# Designing a nanobody against FliS

The target is the flagellar secretion chaperone FliS from Gammaproteobacteria.

Target sequence: MDSYTGVTDASPHQLVQMLLEGALKKIAIVKGLMLRKEIAKKGEVMGQALAIIAGLRSSLDFSAGGDLAVNLDNIYEYVERRLLKANLENNVELLDESTRLINEIKAGWEAIPEESRSRPSEDISVAS

Starting nanobody, numbered sequentially along the chain: QVQLVESGGSLVQPGGSLRLSCAASGRTFSLYPMGWFRQAPGKEREFVAAIEAIGDTTNYADSAKGRFTLSRDNTKNTVYLQMNSLKPDDTAVYYCAAGSFKRGPTSLESYSYWGQGTQVTVSS

Here is the predicted structure of the unmutated complex.
Amino acid sequence: MDSYTGVTDASPHQLVQMLLEGALKKIAIVKGLMLRKEIAKKGEVMGQALAIIAGLRSSLDFSAGGDLAVNLDNIYEYVERRLLKANLENNVELLDESTRLINEIKAGWEAIPEESRSRPSEDISVAS
Amino acid sequence: QVQLVESGGSLVQPGGSLRLSCAASGRTFSLYPMGWFRQAPGKEREFVAAIEAIGDTTNYADSAKGRFTLSRDNTKNTVYLQMNSLKPDDTAVYYCAAGSFKRGPTSLESYSYWGQGTQVTVSS
């Protein structure tokens, strides 16, 4: 099957990784727009970045994720606050801080052992 | 899962210094607040110091303030507790812990992963 069905086969771990990468991309675009003073477009792309972070937060499974889920939610919440402040103040340094934090999450996410990512029941759900 | 291994505990004279190390398994180290606790014989395990995952914010027990410095090195997945001006009352098994912000950095209940401990003995 082609790329269309490949998207539906992405693991939950892969989907989170794609969202993290998407957030980084949107923040980088916001930074460029901010520096060029394209305020209307900057606000639009910032809204997209915030929506991705909200999606990451809503995808957390606190019942199964334990301390990791709590820690991720705290970091995501902080990132949302910093992005909102950066947008209000046109403060590039807060965008850089958010980028650093998301990169730390991404590095930690990529380092999760394969056995922790996969469970015997993973094959029950293609969406998983 | 996070596995934690402490090292660096030894016998020192009062006024001496030690650096404890806590090596963590896995690359998720940077996502966890980390803490040091200690337990003297016959006493409850008590908070010594913690470093948060966000912004490298540190918290110290009153007994540790000004004498102990906590730092982390994410490239080595290691947390260090530099202990200066050691006193006999600092004698204990020191434990490294990793957890979350549920009950704040000073509560034992905030930490789900614990090392085996390293003995620090301060005696003249």
């Amino acid at each position: 099957m082609d790329s269309y069905t490949g998207v539906t086969d992405a693991s939950p771990h892969q989907l989170v990784q794609m969202l993290l990468e998407g957030a980084l991309k949107k923040i980088a675009i916001v930074k460029g727009l901010m520096l060029r003073k394209e305020i209307a477009k900057k606000g639009e792309v910032m809204g997209q970045a915030l929506a991705i972070i909200a999606g990451l937060r809503s995808s957390l499974d606190f019942s199964a994720g334990g301390d990791l889920a709590v820690n991720l939610d705290n970091i995501y919440e902080y990132v949302e606050r910093r992005l909102l402040k950066a947008n209000l103040e046109n403060n590039v340094e807060l965008l850089d801080e958010s980028t650093r934090l998301i990169n730390e999450i991404k590095a930690g996410w990529e380092a999760i052992p394969e056995e922790s990512r996969s469970r015997p029941s993973e094959d029950i759900s293609v969406a998983s | 899962q996070v596995q934690l291994v402490e090292s660096g505990g030894s016998l020192v004279q009062p006024g001496g210094s030690l650096r404890l190390s806590c090596a963590a398994s896995g690359r998720t180290f940077s996502l966890y607040p980390m803490g040091w606790f200690r337990q003297a014989p016959g006493k409850e395990r008590e908070f010594v110091a913690a470093i948060e995952a966000i912004g490298d914010t540190t918290n110290y027990a009153d007994s540790a303030k000004g004498r102990f410095t906590l730092s982390r090195d994410n490239t080595k997945n290691t947390v260090y507790l530099q202990m200066n001006s050691l006193k006999p009352d600092d004698t204990a098994v020191y434990y490294c812990a990793a957890g979350s912000f549920k009950r704040g950095p000073t509560s034992l209940e905030s930490y789900s992963y614990w090392g085996q401990g390293t003995q620090v003995t301060v005696s003249s």

All structures, and every gain or loss described here, are computational estimates rather than measurements.

## Variant 1

Problem: What happens when G99A and F101Y are made together in the nanobody's CDR3?

Solution: Predicted binding is greatly reduced, and the starting sequence remains the parent. Gly99 hydrogen-bonds through its backbone to target Asn71, while Phe101 has no consistent contact. The variant cannot be placed reliably on FliS. An added methyl group may crowd position 99, but neither mutation is tested alone here.

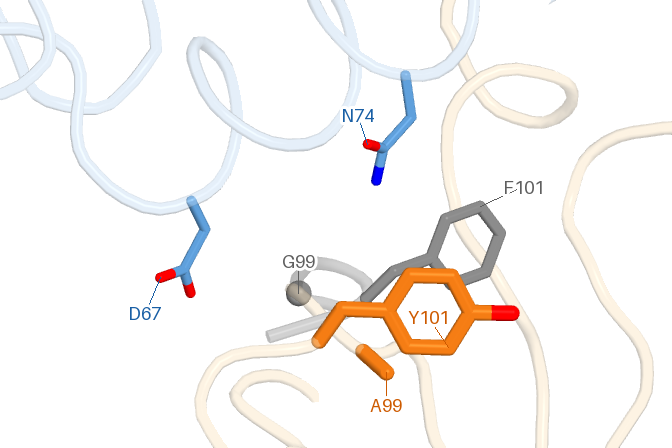
G99A and F101Y near target Asp67 and Asn74, with old side chains gray, new ones orange and target residues blue. Each close-up shows one of several predicted models, with close polar atoms joined by dashes; some don't hold up in repeat predictions, and the text doesn't count them.

## Variant 2

Problem: How do A53N and G55P in CDR2 affect the design?

Solution: The pair is expected to help and joins the parent sequence. Neither original residue holds a contact, whereas Asn53 rests against target Leu101 and Pro55 against target Tyr78.

The binder also shifts. Its Leu31 reaches target Ile75, Ile54 reaches Asn74, and Asp56 forms a salt bridge with Arg100. Binder Arg27 leaves target Ala111, and Ser100 loses its hydrogen bond to Asp67 and its contact with Val70. Proline offers a nonpolar ring and may stiffen the loop, though the credit belongs to the pair.

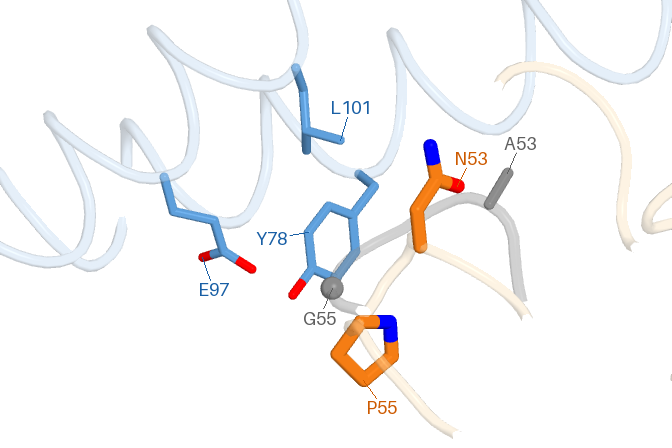
A53N and G55P near target Tyr78, Glu97 and Leu101, with the old binder overlaid on the new pose.

## Variant 3

Problem: Does Y32K in CDR1 help or hurt?

Solution: It is expected to hurt badly, so the parent sequence stands. Tyr32 lies against target Leu68, and with lysine no dependable pose emerges. A flexible, charged chain is probably a poor substitute for a ring beside this leucine.

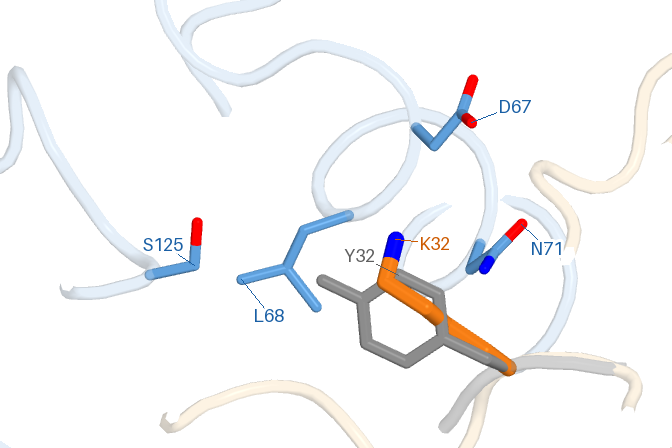
Y32K overlaid on the earlier pose, near target Asp67, Leu68 and Asn71.

## Variant 4

Problem: What follows from combining Y32W in CDR1 with S112D in CDR3?

Solution: The variant comes out far behind in the prediction and is dropped. In the parent sequence, Tyr32 contacts target Leu68 and Ser112 hydrogen-bonds to target Asp67. The variant's placement is uncertain. Tryptophan may be too bulky, and aspartate may repel Asp67, but these effects cannot be separated.

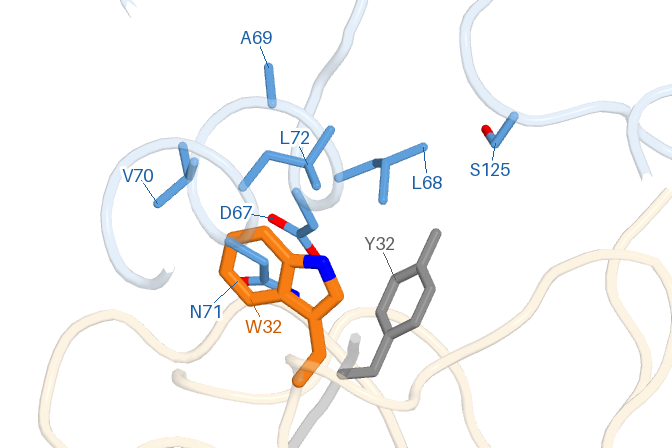
Y32W overlaid on the earlier pose, near target Asp67, Leu68, Val70 and Asn71.

## Variant 5

Problem: What does F101Y in CDR3 do by itself?

Solution: Predicted binding is improved, and the mutation is kept. In the current pose, Phe101 lies against target Asn71, Asn74 and Ile75, with a backbone hydrogen bond to Asn71. Tyrosine keeps the asparagine contacts and loses Ile75. Its hydroxyl may suit these polar neighbors, although no new bond explains the gain. This result makes G99A the likelier cause of the loss in variant 1, though the parent differs.

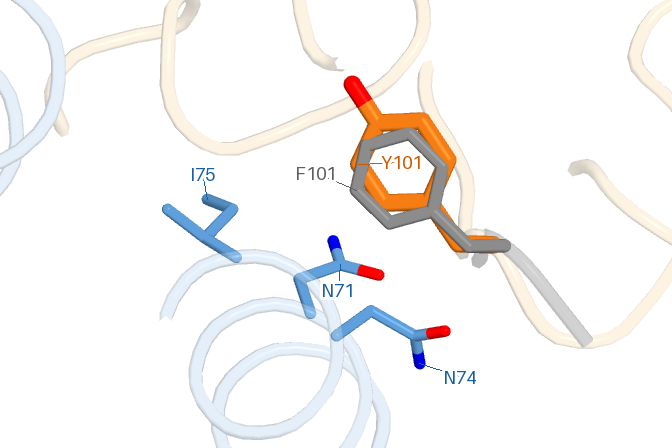
F101Y beside target Asn71, Asn74 and Ile75.

## Variant 6

Problem: How does S30F in CDR1 compare with the parent sequence?

Solution: The predicted effect is strongly negative, and serine stays. Both residues touch target Glu104, but with phenylalanine the neighboring binder Leu31 loses target Ile105. The large ring probably suits the carboxylate poorly and disturbs the adjacent hydrophobic packing.

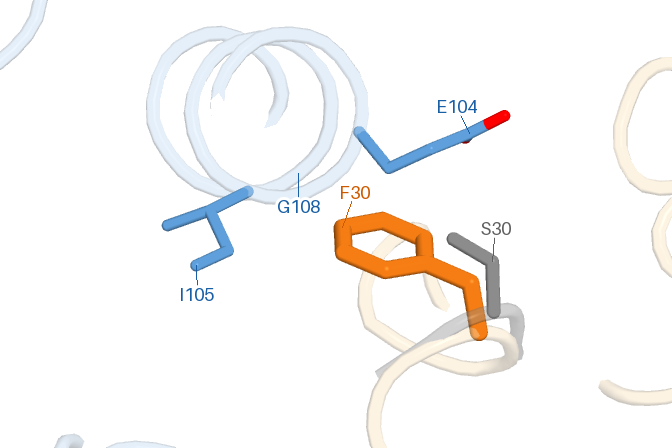
S30F near target Glu104, Ile105 and Gly108.

## Variant 7

Problem: What is the effect of D56G in CDR2 together with Y101F in CDR3?

Solution: Predicted binding is sharply reduced, and neither mutation is kept. Gly56 cannot make the salt bridge from Asp56 to target Arg100. Phe101 lacks tyrosine's contacts with target Asn71 and Asn74, including the backbone hydrogen bond. As the pose shifts, binder Ser100 gains target Val70, but Ser30 loses Glu104 and Ile54 loses Asn74. The result agrees with a preference for Tyr101, without showing how much Asp56 matters.

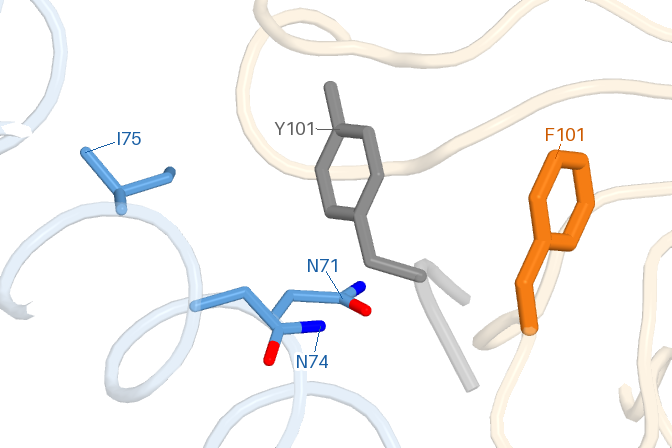
Y101F beside target Asn71, Asn74 and Ile75.

## Variant 8

Problem: Does N53F in CDR2 raise or lower predicted binding?

Solution: It comes out behind in the prediction, leaving the parent sequence unchanged. Asn53 now hydrogen-bonds to target Glu104, whereas phenylalanine only grazes target Leu101. Binder Ser30 also loses Glu104. A polar amide seems more useful here than extra hydrophobic surface.

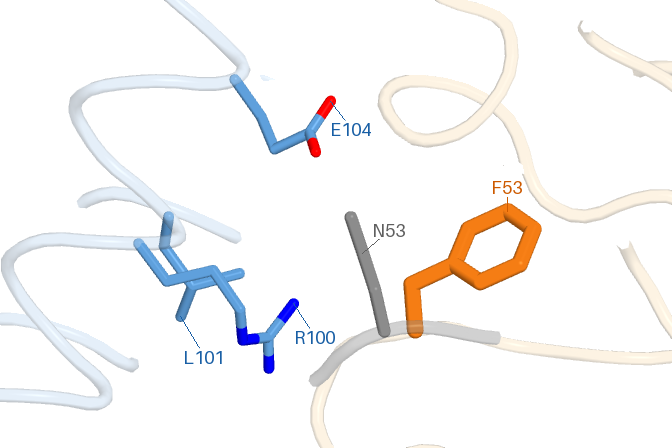
N53F near target Arg100, Leu101 and Glu104.

## Variant 9

Problem: What happens with S112Q in CDR3?

Solution: The mutation is expected to hurt and is set aside. Glutamine still touches target Asp67 but loses serine's hydrogen bond, and binder Ser30 loses target Glu104. Glutamine can donate hydrogen bonds, so its greater length may be the difficulty.

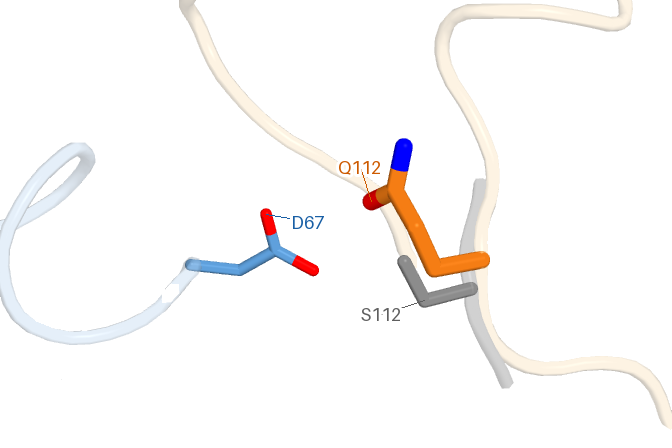
S112Q beside target Asp67.

## Variant 10

Problem: How does the design respond to Y32L in CDR1 plus G99R in CDR3?

Solution: The predicted effect is heavily negative, and the parent sequence is retained. In this parent's model, Tyr32 only brushes target Asp67, Leu68 and Asn71, while the Gly99 backbone bonds to Asn71. The variant yields no trustworthy pose. Losing the ring or crowding the glycine site could each be responsible.

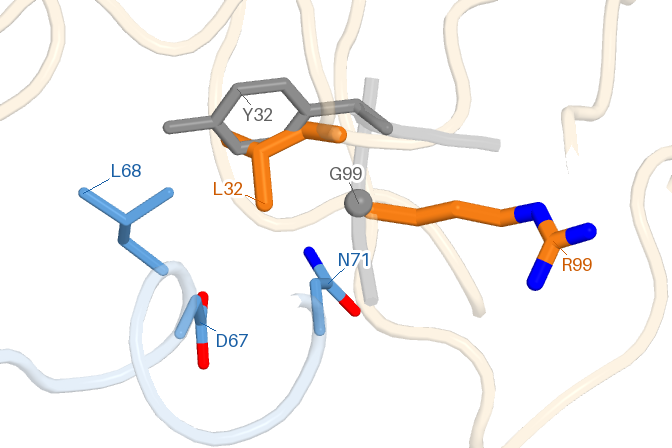
Y32L and G99R near target Asp67, Leu68 and Asn71.

## Variant 11

Problem: What does R27V in CDR1 do?

Solution: The variant comes out ahead in the prediction and becomes the parent sequence. Arg27 contacts and forms a salt bridge with Asp123 near the target's C terminus, while valine has no lasting contact. The contacts do not explain the gain. An exposed salt bridge near a chain end may simply be worth little.

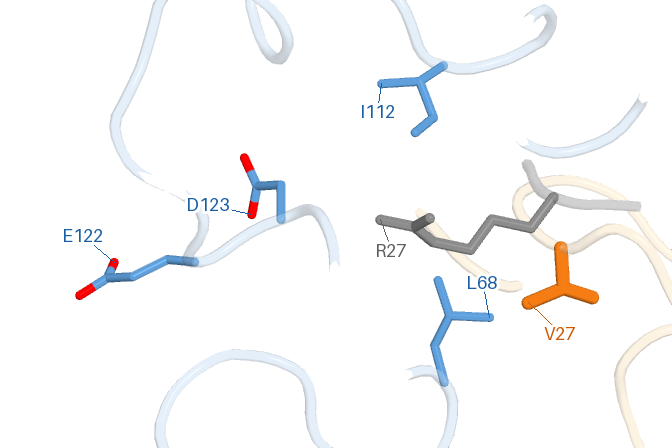
R27V with target Leu68, Ile112, Glu122 and Asp123.

## Variant 12

Problem: How does Y32M in CDR1 fare?

Solution: Predicted binding is much reduced, so tyrosine remains. Tyr32 sits against target Leu68, but methionine merely skims target Asn71. Binder Asp56 regains a salt bridge to target Arg100, absent from this parent's model, without making up the loss. Hydrophobicity alone appears insufficient at position 32, where the ring's shape may matter.

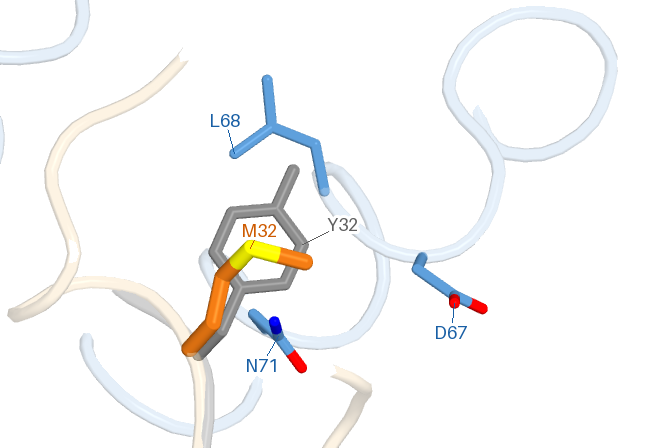
Y32M near target Asp67, Leu68 and Asn71.

## Variant 13

Problem: What results from Y32G in CDR1 with S112T in CDR3?

Solution: The pair is expected to hurt considerably and is discarded. Glycine gives up the contact with target Leu68 and scarcely reaches Asn71. Threonine preserves serine's hydrogen bond to target Asp67. Elsewhere, binder Asn53 trades a hydrogen bond to target Arg100 for contact with Leu101. The missing ring is the likelier cause, although threonine is not tested alone.

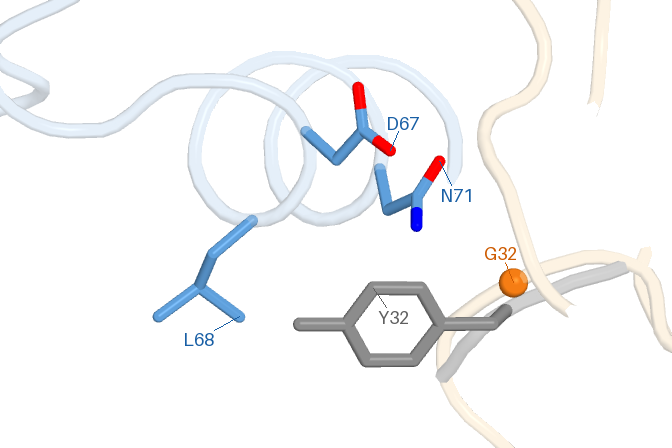
Y32G near target Asp67, Leu68 and Asn71.

## Variant 14

Problem: What is the effect of P33I in CDR1 with S112I in CDR3?

Solution: The predicted effect is negative, and the parent sequence stays. Pro33 lightly touches target Asn71, while Ile33 holds no contact. Ile112 rests on target Asp67 but has no hydroxyl to bond with it. Binder Asn53 gains target Leu101. The lost hydrogen bond echoes variant 9, though replacing proline may also unsettle CDR1.

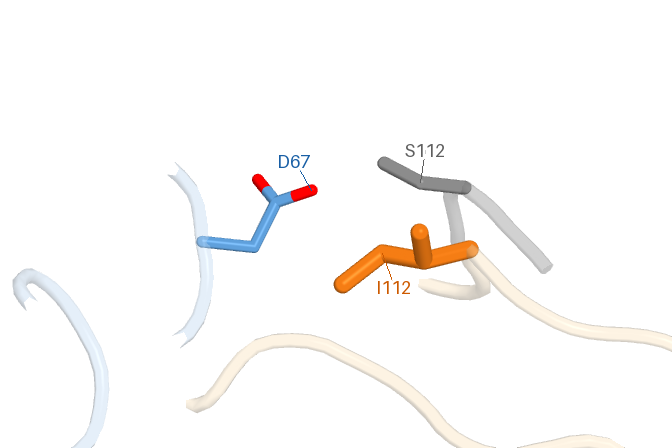
S112I beside target Asp67.

## Variant 15

Problem: Do P33Q in CDR1 and S100Y in CDR3 help or hurt?

Solution: They come out far behind in the prediction and are not carried forward. In the parent sequence, Pro33 grazes target Asn71 and Ser100 lies against target Asp67. The variant has no reliable placement. Tyrosine may overfill the space by Asp67, or glutamine may loosen CDR1.

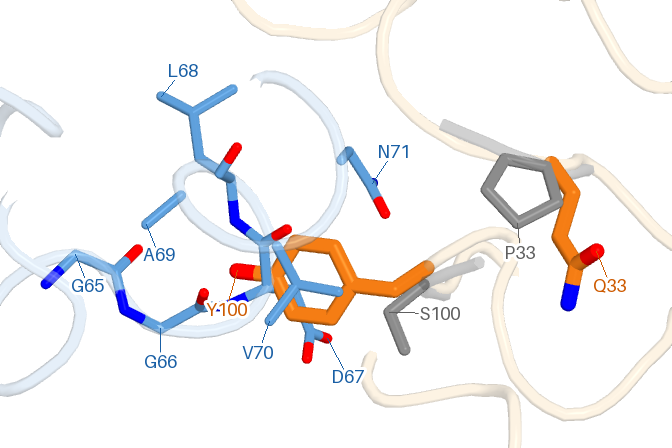
S100Y and P33Q overlaid on the earlier pose, near target Asp67, Leu68, Val70 and Asn71.

## Variant 16

Problem: What happens with G99K in CDR3?

Solution: Predicted binding is greatly reduced, and glycine stays. The backbone hydrogen bond to target Asn71 survives, but other contacts rearrange. Binder Ser112 loses its hydrogen bond to target Asp67, and Asn53 loses its bond to Arg100. New contacts from binder Tyr113 to target Asp67, Tyr101 to Ile75 and Asp56 to Arg100 do not compensate. Together with the alanine and arginine variants, this suggests that position 99 accommodates a side chain poorly.

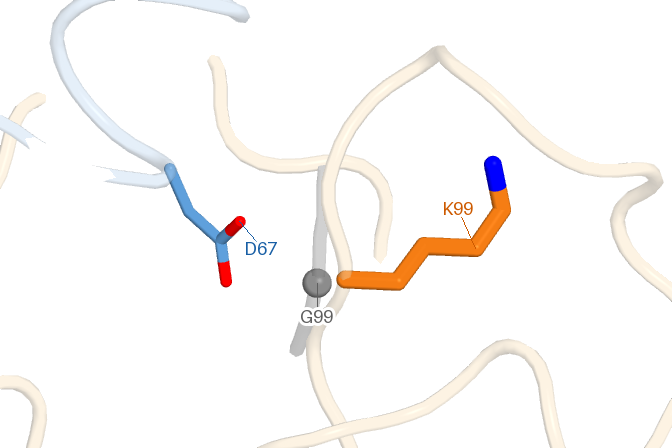
G99K near target Asp67.

## The final design

The best design is variant 11, which carries R27V, A53N, G55P and F101Y. It comes out far ahead of the starting nanobody in the prediction, and its interface is modelled with confidence.

Final sequence: QVQLVESGGSLVQPGGSLRLSCAASGVTFSLYPMGWFRQAPGKEREFVAAIENIPDTTNYADSAKGRFTLSRDNTKNTVYLQMNSLKPDDTAVYYCAAGSYKRGPTSLESYSYWGQGTQVTVSS

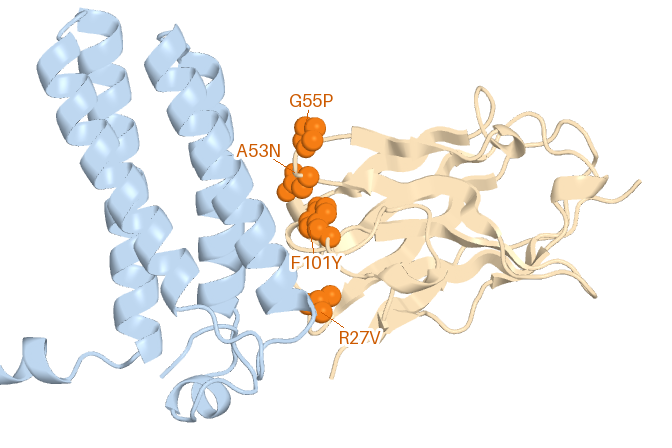
The final complex, with the target pale blue, the binder pale orange and side chains that differ from the start shown as orange spheres.

## What FliS wants from a binder

The predictions favor nonpolar packing on the target's helices. Binder Leu31 covers target Ile75 and Ile105, Ile54 covers Asn74, Ile75, Tyr78 and Leu101, and Pro55 meets Tyr78. Leu31 and Ile54 are never mutated, so their importance is inferred from contacts. Tyrosine is favored at binder position 32, against target Leu68: every variant replacing it falls far behind.

Target Asn71 anchors the modelled interface through hydrogen bonds to the backbones of binder Leu31, Gly99 and Tyr101. The predictions favor glycine at 99 and tyrosine over phenylalanine at 101.

Beside the target's charged residues, compact polar side chains are favored: binder Ser112 bonding to Asp67, Asn53 bonding to Arg100 and Glu104, and Ser30 touching Glu104. At binder position 27, valine is preferred to arginine despite making no steady contact.

The predictions argue against phenylalanine at 30 or 53, any tested side chain at 99, and losing the hydroxyl at 112. They also favor leaving Pro33 and Ser100 alone, though that evidence comes only from paired mutations.